# Editing a minibinder against RNA 2',3'-cyclic phosphodiesterase

The target is RNA 2',3'-cyclic phosphodiesterase from Desulfonatronospira.

Target sequence: MRIFFGIPLPEVYQQMLGQARNEWKKRFRSRLSWTRPGNWHITLRFLGEVQDDLLPQVKVCLDRVEFEDFCLQGSKSGYFGSAGQYRVAWLGVDGEVQKLMNLARTLEKELEGFGFEPEKRPFKAHLTLARIKNFVADDPWKEFSDYVENMGWPEFNAERINLWQSRLTPAGPEYSVLAHKPLHRSGAG

Starting binder sequence: NKEEDEEEYRKLEEEYREILKEYNELKKSGGDSEDGFFIDELKEDLEELKFLIEHLRKKIERQ

Computed backbone of the complex, before any changes:
Amino acid sequence: MRIFFGIPLPEVYQQMLGQARNEWKKRFRSRLSWTRPGNWHITLRFLGEVQDDLLPQVKVCLDRVEFEDFCLQGSKSGYFGSAGQYRVAWLGVDGEVQKLMNLARTLEKELEGFGFEPEKRPFKAHLTLARIKNFVADDPWKEFSDYVENMGWPEFNAERINLWQSRLTPAGPEYSVLAHKPLHRSGAG
Amino acid sequence: NKEEDEEEYRKLEEEYREILKEYNELKKSGGDSEDGFFIDELKEDLEELKFLIEHLRKKIERQ
């Protein structure tokens, strides 16, 4: 099964990201694969295809994570890509970002202890807005990122980790929660 | 209709080939830099494209 760990977003983020998608989805000549409404999240770790009989071990890894909750906020918008082409449009994350990075590292240590290959790549907190299939350079890239980063993203509390299954369908990926781990409430608001 | 499905099929195959080429080039260059999660995004794109191509191929064959 295809699985990943991530932090779910509050409903207001899903609504605002859906608004941005609806406002902009027809303004590009580039072919964009937009994240489906309701699917936006912060990825902590992709595991990819994992044998079904390893799922109990993956759930034990999640259960062993002990971490306090923390506040995050949407920030800048931008693009990743190579060779002068954009491939990913993203919303960046601000707030207690060092705590988010520490959580990702804590999860990696548990996974390594169960024999999963360690993630050597640096963690870069973001939300994927769309993947770009056919890049057209003079599309309104700056206008879109300016729109997104000026939407007034509220602070939210990262209060749990989800383990999601991703199933491919003709309409795009469908996510289902296989397990979750609540983060401990802190007195620091 | 079948004509729209065949056009979409050709677009998806072209996109698959271009992204696969880019994915393979990034893998050869090491892939351990700040582009690491970007490679995972390309891999996810390829998996989704492969699924859609196969789904659409079957749909066209039944028309």

Every structure here, and every verdict on whether an edit helps, hurts or leaves binding alone, comes from computation rather than measurement.

## 1. G31P and E34P

Both edits fall in the binder's loop, where G31 grazes the target's R121 and E34 makes no lasting contact.

Predicted binding improves, and this candidate becomes the running best. Neither proline holds a steady contact with the target, so the benefit may come from stiffening the loop between the two helices.

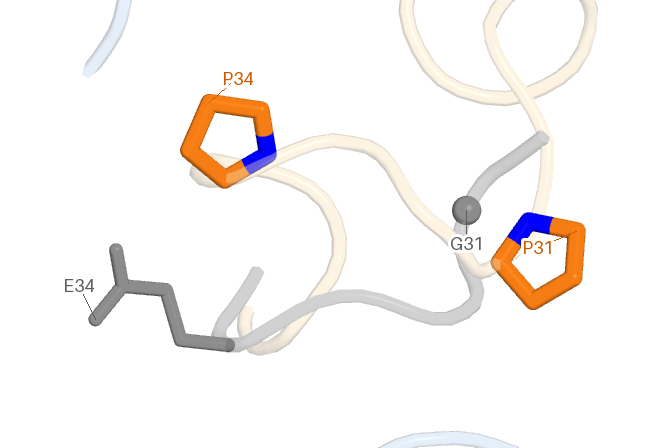
G31P and E34P, with the old binder overlaid on the new pose: old side chains are gray, new ones orange and target residues blue, though none is near enough to appear here. Each close-up shows one of several predicted models, with close polar atoms joined by dashes; the text counts only contacts that most of the models share.

## 2. E22K, E41Q and E47F

Three binder glutamates change, each salt-bridged to a target arginine: E22 to R87, E41 to R131 and E47 to R2. E41 also hydrogen-bonds to the target's H126 and T128.

The candidate ranks far lower. All three bridges disappear, Q41 loses both hydrogen bonds, and K22 puts positive charge beside R87. Stripping acids from such a basic surface is probably costly.

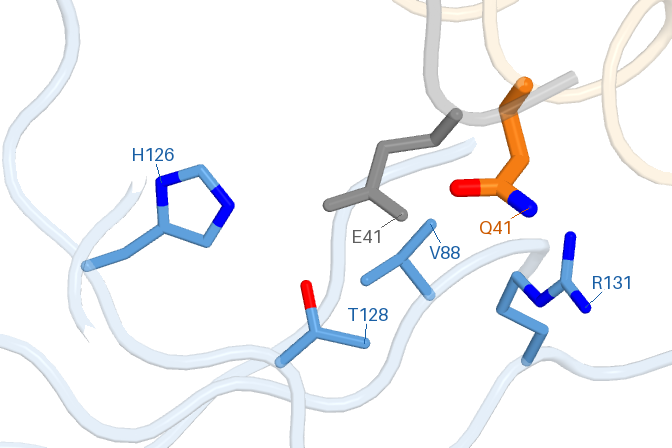
E41Q with target residues V88, H126, T128 and R131.

## 3. F37L and E48V

On the binder's second helix, F37 rests against the target's F80 and K124. E48 pairs with R131 and touches L168 and P173.

The calculation strongly disfavors the pair. L37 shifts to P122, while V48 only brushes L168. Neutral and short, valine cannot replace the salt bridge, a plausible source of the drop.

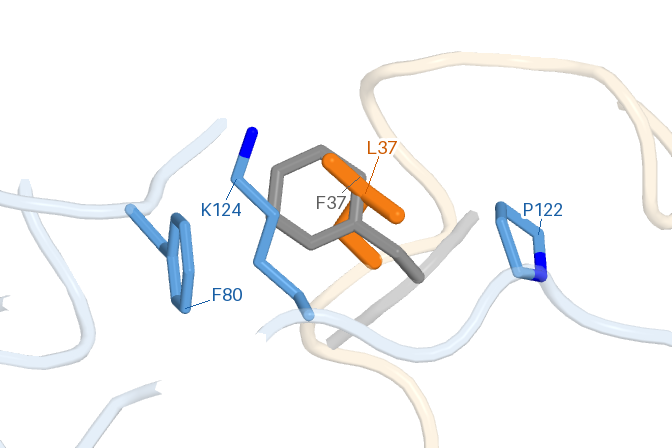
F37L with target residues F80, P122 and K124.

## 4. E22D, D35Y and E41D

Two binder acids shorten: E22, which meets the target's S82 and R87, and E41, which meets H126, T128 and R131. Loop residue D35 only skims the target's G81 and S82.

Predicted binding is essentially unchanged, so the running best stays. Both aspartates keep their hydrogen bonds and salt bridges, suggesting the extra length is dispensable. Y35 reaches the target's F80 with no net gain.

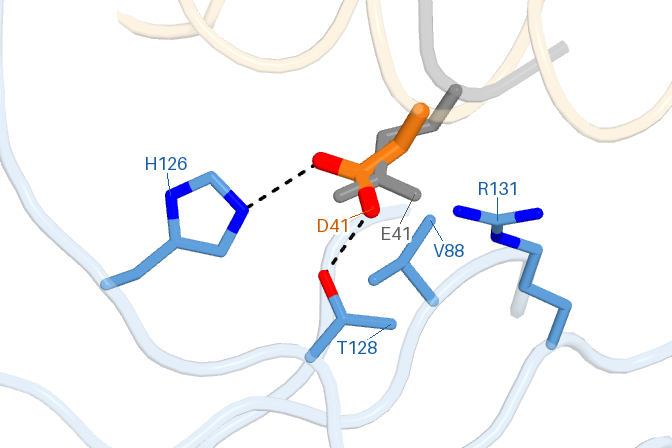
E41D with target residues V88, H126, T128 and R131.

## 5. K11Q, F37H and E44L

The binder's K11 sits near the target's like-charged R31. F37 contacts F80 and K124, while E44 lies against F46 and pairs with R131.

This candidate ranks about level and is not kept. Q11 removes the repulsion, H37 hydrogen-bonds to the backbone of the target's P122 and K124, and L44 retains F46 but loses the salt bridge. Gains and losses may cancel.

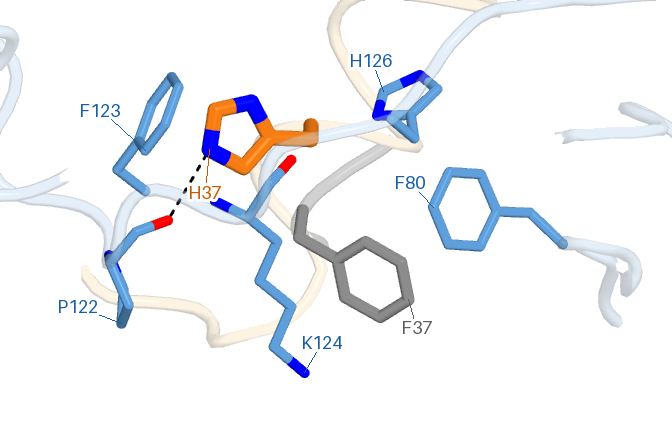
F37H with target residues F80, P122, F123, K124 and H126.

## 6. E15W, F38L and E44R

The binder's E15 and E44 form salt bridges with the target's R31 and R131, respectively. F38 lies on the target's F80 and G81.

A weaker binder is expected. W15 gains a hydrogen bond to the target's N134, but both bridges go and L38 leaves F80. R44 now crowds the target's R2 and R131, where repulsion seems likely.

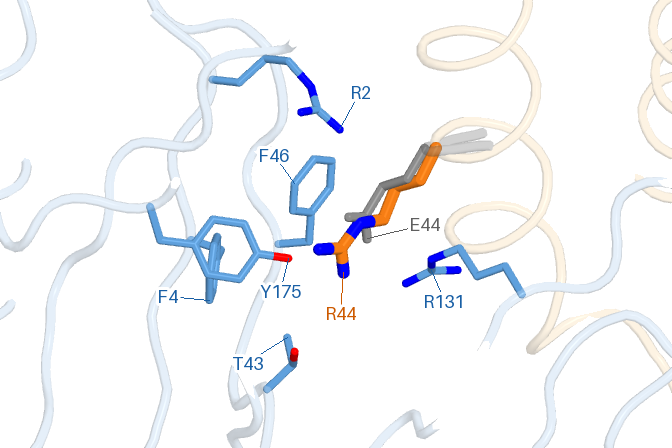
E44R with target residues R2, F46 and R131 among its neighbors.

## 7. K11Q, E41Y and L42W

These edits replace the binder's K11, beside the target's R31; E41, bonded to H126, T128 and R131; and L42, resting on R87.

Predicted binding is reduced. Q11 makes only faint contact, and W42 spreads over the target's G81, S82 and R87. Y41 preserves both hydrogen bonds but loses the salt bridge, hinting that charge matters here.

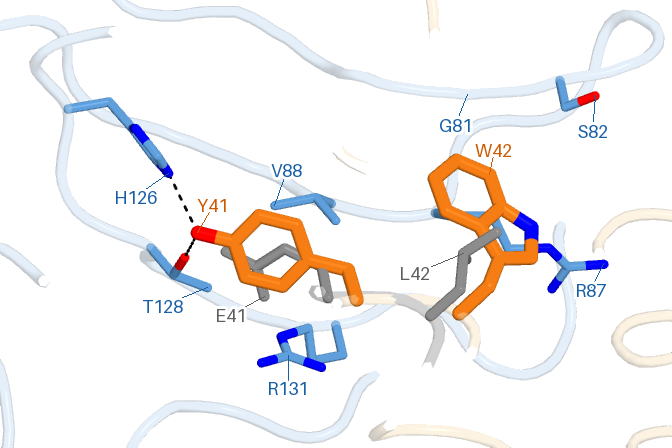
E41Y and L42W with target residues including R87, H126, T128 and R131.

## 8. F38Y, E44Q and E47R

The binder's F38 covers the target's F80 and G81, while E44 and E47 pair with R131 and R2.

The result ranks lower, although Y38 keeps its contacts and adds hydrogen bonds to the target's S82. The other edits are likelier causes: both salt bridges vanish, and R47 faces the target's positive R2.

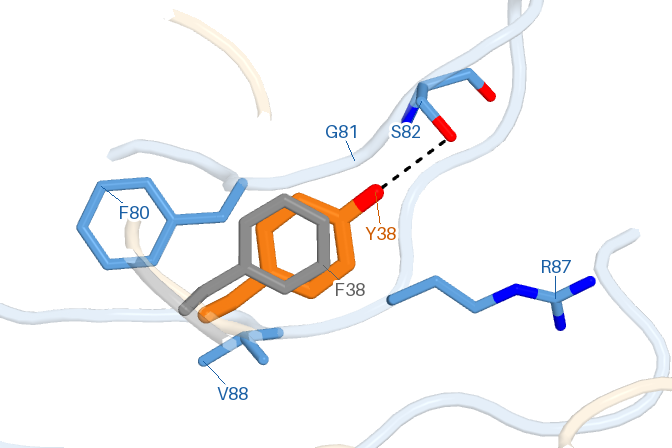
F38Y with target residues F80, G81, S82, R87 and V88.

## 9. F38L, E41A and H55Y

Along the binder's second helix, F38 meets the target's F80 and G81, E41 bonds to H126, T128 and R131, and H55 touches P170.

The calculation disfavors this combination. Y55 stays on P170, but L38 again loses F80, and A41 cannot make any of glutamate's polar side-chain bonds. Either loss could explain the decline.

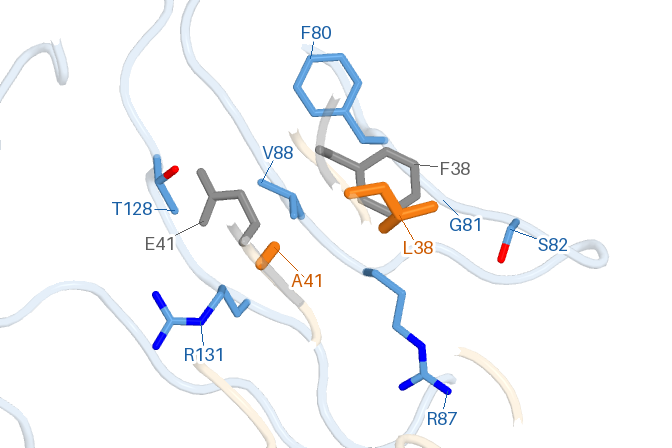
F38L and E41A with target residues including F80, V88, T128 and R131.

## 10. E15Q, D35L and F38H

The binder's E15 pairs with the target's R31 and leans on K133. D35 lightly touches G81 and S82, and F38 sits on F80 and G81.

Predicted binding falls sharply. Q15 gives up the salt bridge and K133, while L35 hardly engages. H38 retains its neighbors, but its polar ring may suit F80 less well.

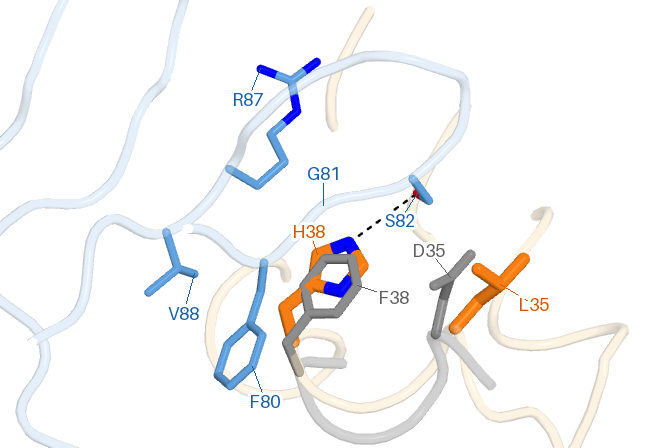
F38H and D35L with target residues F80, G81, S82, R87 and V88.

## 11. G36D and F38W

Near the start of the binder's second helix, G36 grazes the target's R121 and F38 contacts F80 and G81.

The ranking hardly moves, and neither edit is adopted. D36 settles against R121 without a salt bridge. W38 keeps both contacts and adds the target's R87, so a larger hydrophobic ring appears acceptable.

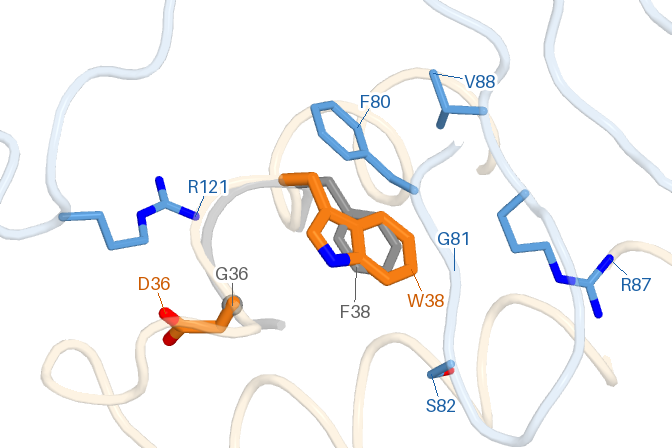
F38W and G36D with target residues including F80, G81, R87 and R121.

## 12. E22Y and F51V

The binder's E22 bonds to the target's S82 and R87, and F51 lies across L168, T169 and P170.

This is expected to be a weaker binder. Y22 touches the same residues without the hydrogen bond or salt bridge. V51 also keeps its neighbors, though it presumably covers them less fully.

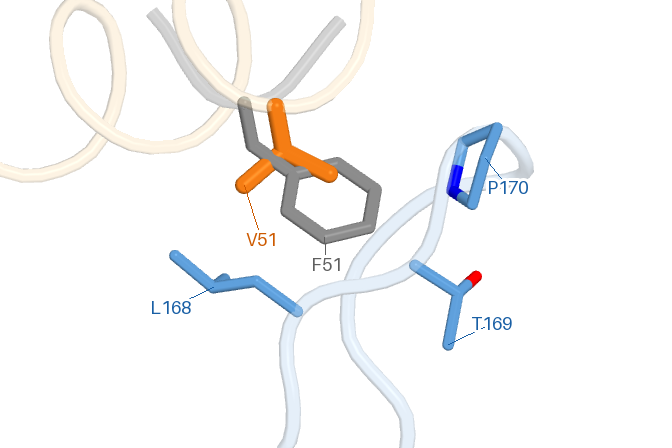
F51V with target residues L168, T169 and P170.

## 13. F38D and D45Q

The binder's F38 rests on the target's F80 and G81. D45 touches R131 and pairs with K133.

The candidate ranks much lower. D38 sets a charge against the greasy ring of F80, probably a poor match even on this basic target. Q45 stays by R131 but loses the K133 bridge.

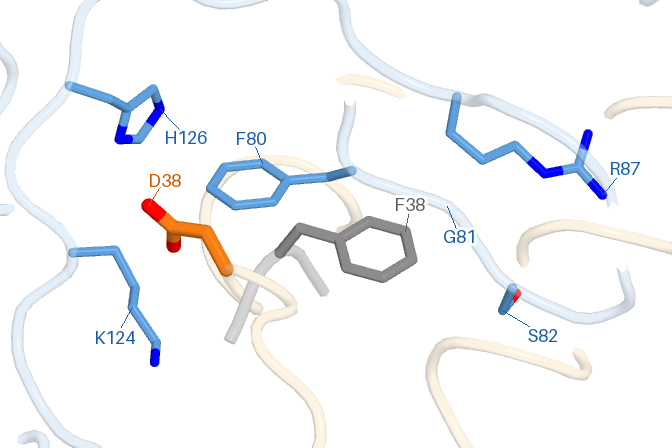
F38D with target residues including F80, G81 and R87.

## 14. E22S, E41D and H55Y

The binder's E22 engages the target's S82 and R87, E41 bonds to H126, T128 and R131, and H55 sits on P170.

The calculation favors this candidate, and all three edits enter the running best. S22 hydrogen-bonds to R87, D41 preserves the polar network, and Y55 stays on P170. The binder's I19 and L26 gain contacts, with the target's R87 and K133 and with F80, respectively. The helices may seat more snugly, but no single edit can claim the gain.

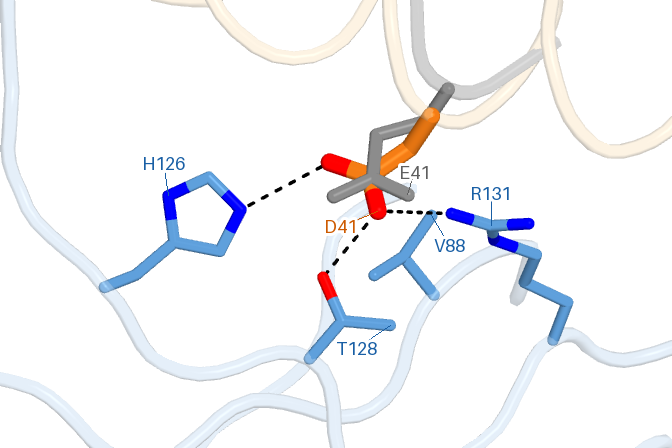
E41D with target residues V88, H126, T128 and R131.

## 15. I19L and D35P

In the new running best, I19 on the first helix touches the target's R87 and K133, and loop residue D35 touches F80.

Predicted binding is greatly reduced. L19 keeps only a glancing contact with R87, and the binder's E18 loses its bridge to that arginine. P35 touches the target's F80 and K124 but may constrain the loop awkwardly.

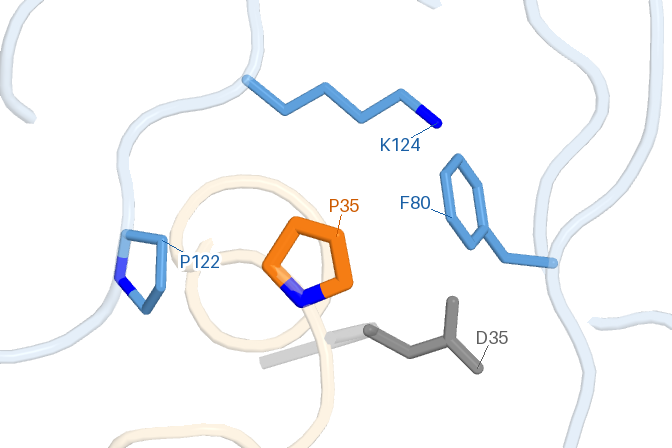
D35P with target residues F80, P122 and K124.

## 16. D45T and F51M

The binder's D45 contacts the target's R131 and pairs with K133, while F51 spans L168, T169 and P170.

With predicted binding about the same, the running best stands. T45 trades the salt bridge for a hydrogen bond to R131. M51 covers the same patch, suggesting that a long hydrophobic side chain can substitute for the ring.

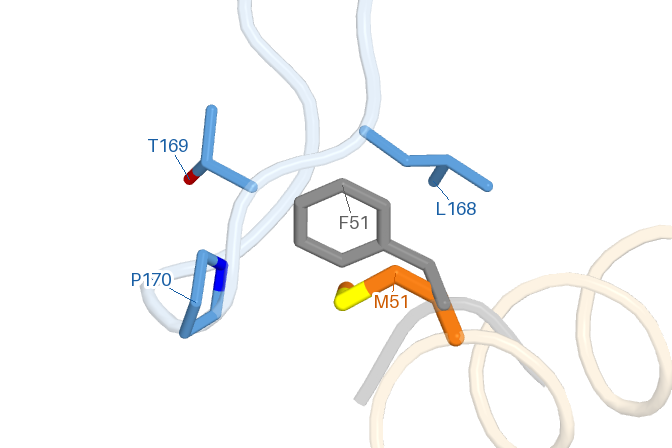
F51M with target residues L168, T169 and P170.

## 17. K11M, D35H and F37Q

The binder's K11 now has no stable partner. D35 touches the target's F80, and F37 touches K124 and H126.

The candidate ranks alongside the running best and does not replace it. M11 reaches the target's R31, while H35 and Q37 keep their predecessors' contacts. Position 37 apparently does not require a ring.

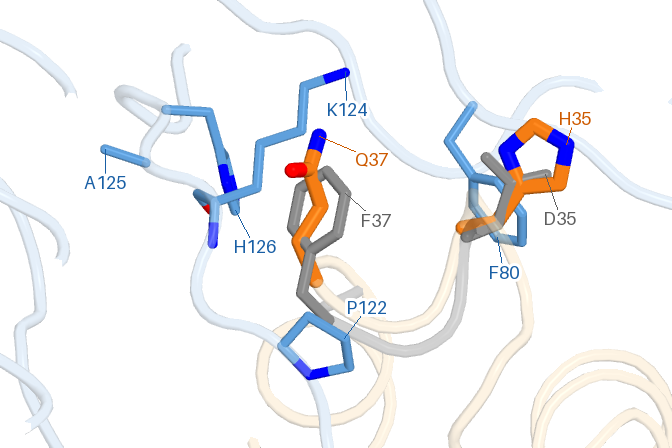
F37Q and D35H with target residues including F80, K124 and H126.

## What this target wants

The best design overall is candidate 14, which carries G31P, E34P, E22S, E41D and H55Y. It ranks higher than the start, and its interface is predicted with confidence.

Final binder sequence: NKEEDEEEYRKLEEEYREILKSYNELKKSGPDSPDGFFIDDLKEDLEELKFLIEYLRKKIERQ

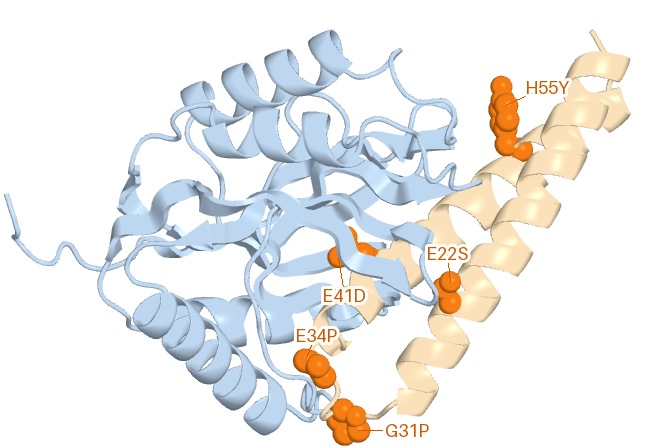
The final complex, with the target pale blue, the binder pale orange and side chains that differ from the start as orange spheres.

Because edits came in groups, lessons about single positions are inferences. The predictions favor an acidic binder face, above all an acid at position 41 that bonds to the target's H126, T128 and R131. They also favor keeping the binder's E15, E47 and E48 opposite the target's R31, R2 and R131. Some acids look replaceable: the binder can carry serine at 22, leucine at 44 or threonine at 45.

For packing, the predictions favor phenylalanine or tryptophan at binder position 38 against the target's F80, and phenylalanine or methionine at 51 across L168 to P170. The best design also has I19 on the target's R87 and K133, Y55 on P170, and loop prolines at 31 and 34. Binder position 37 tolerates polar residues.

The combinations to avoid, by these calculations, put positive charge at binder positions 22, 44 or 47, remove the acid at 41, place a smaller or charged residue at 38, or pair leucine at 19 with proline at 35.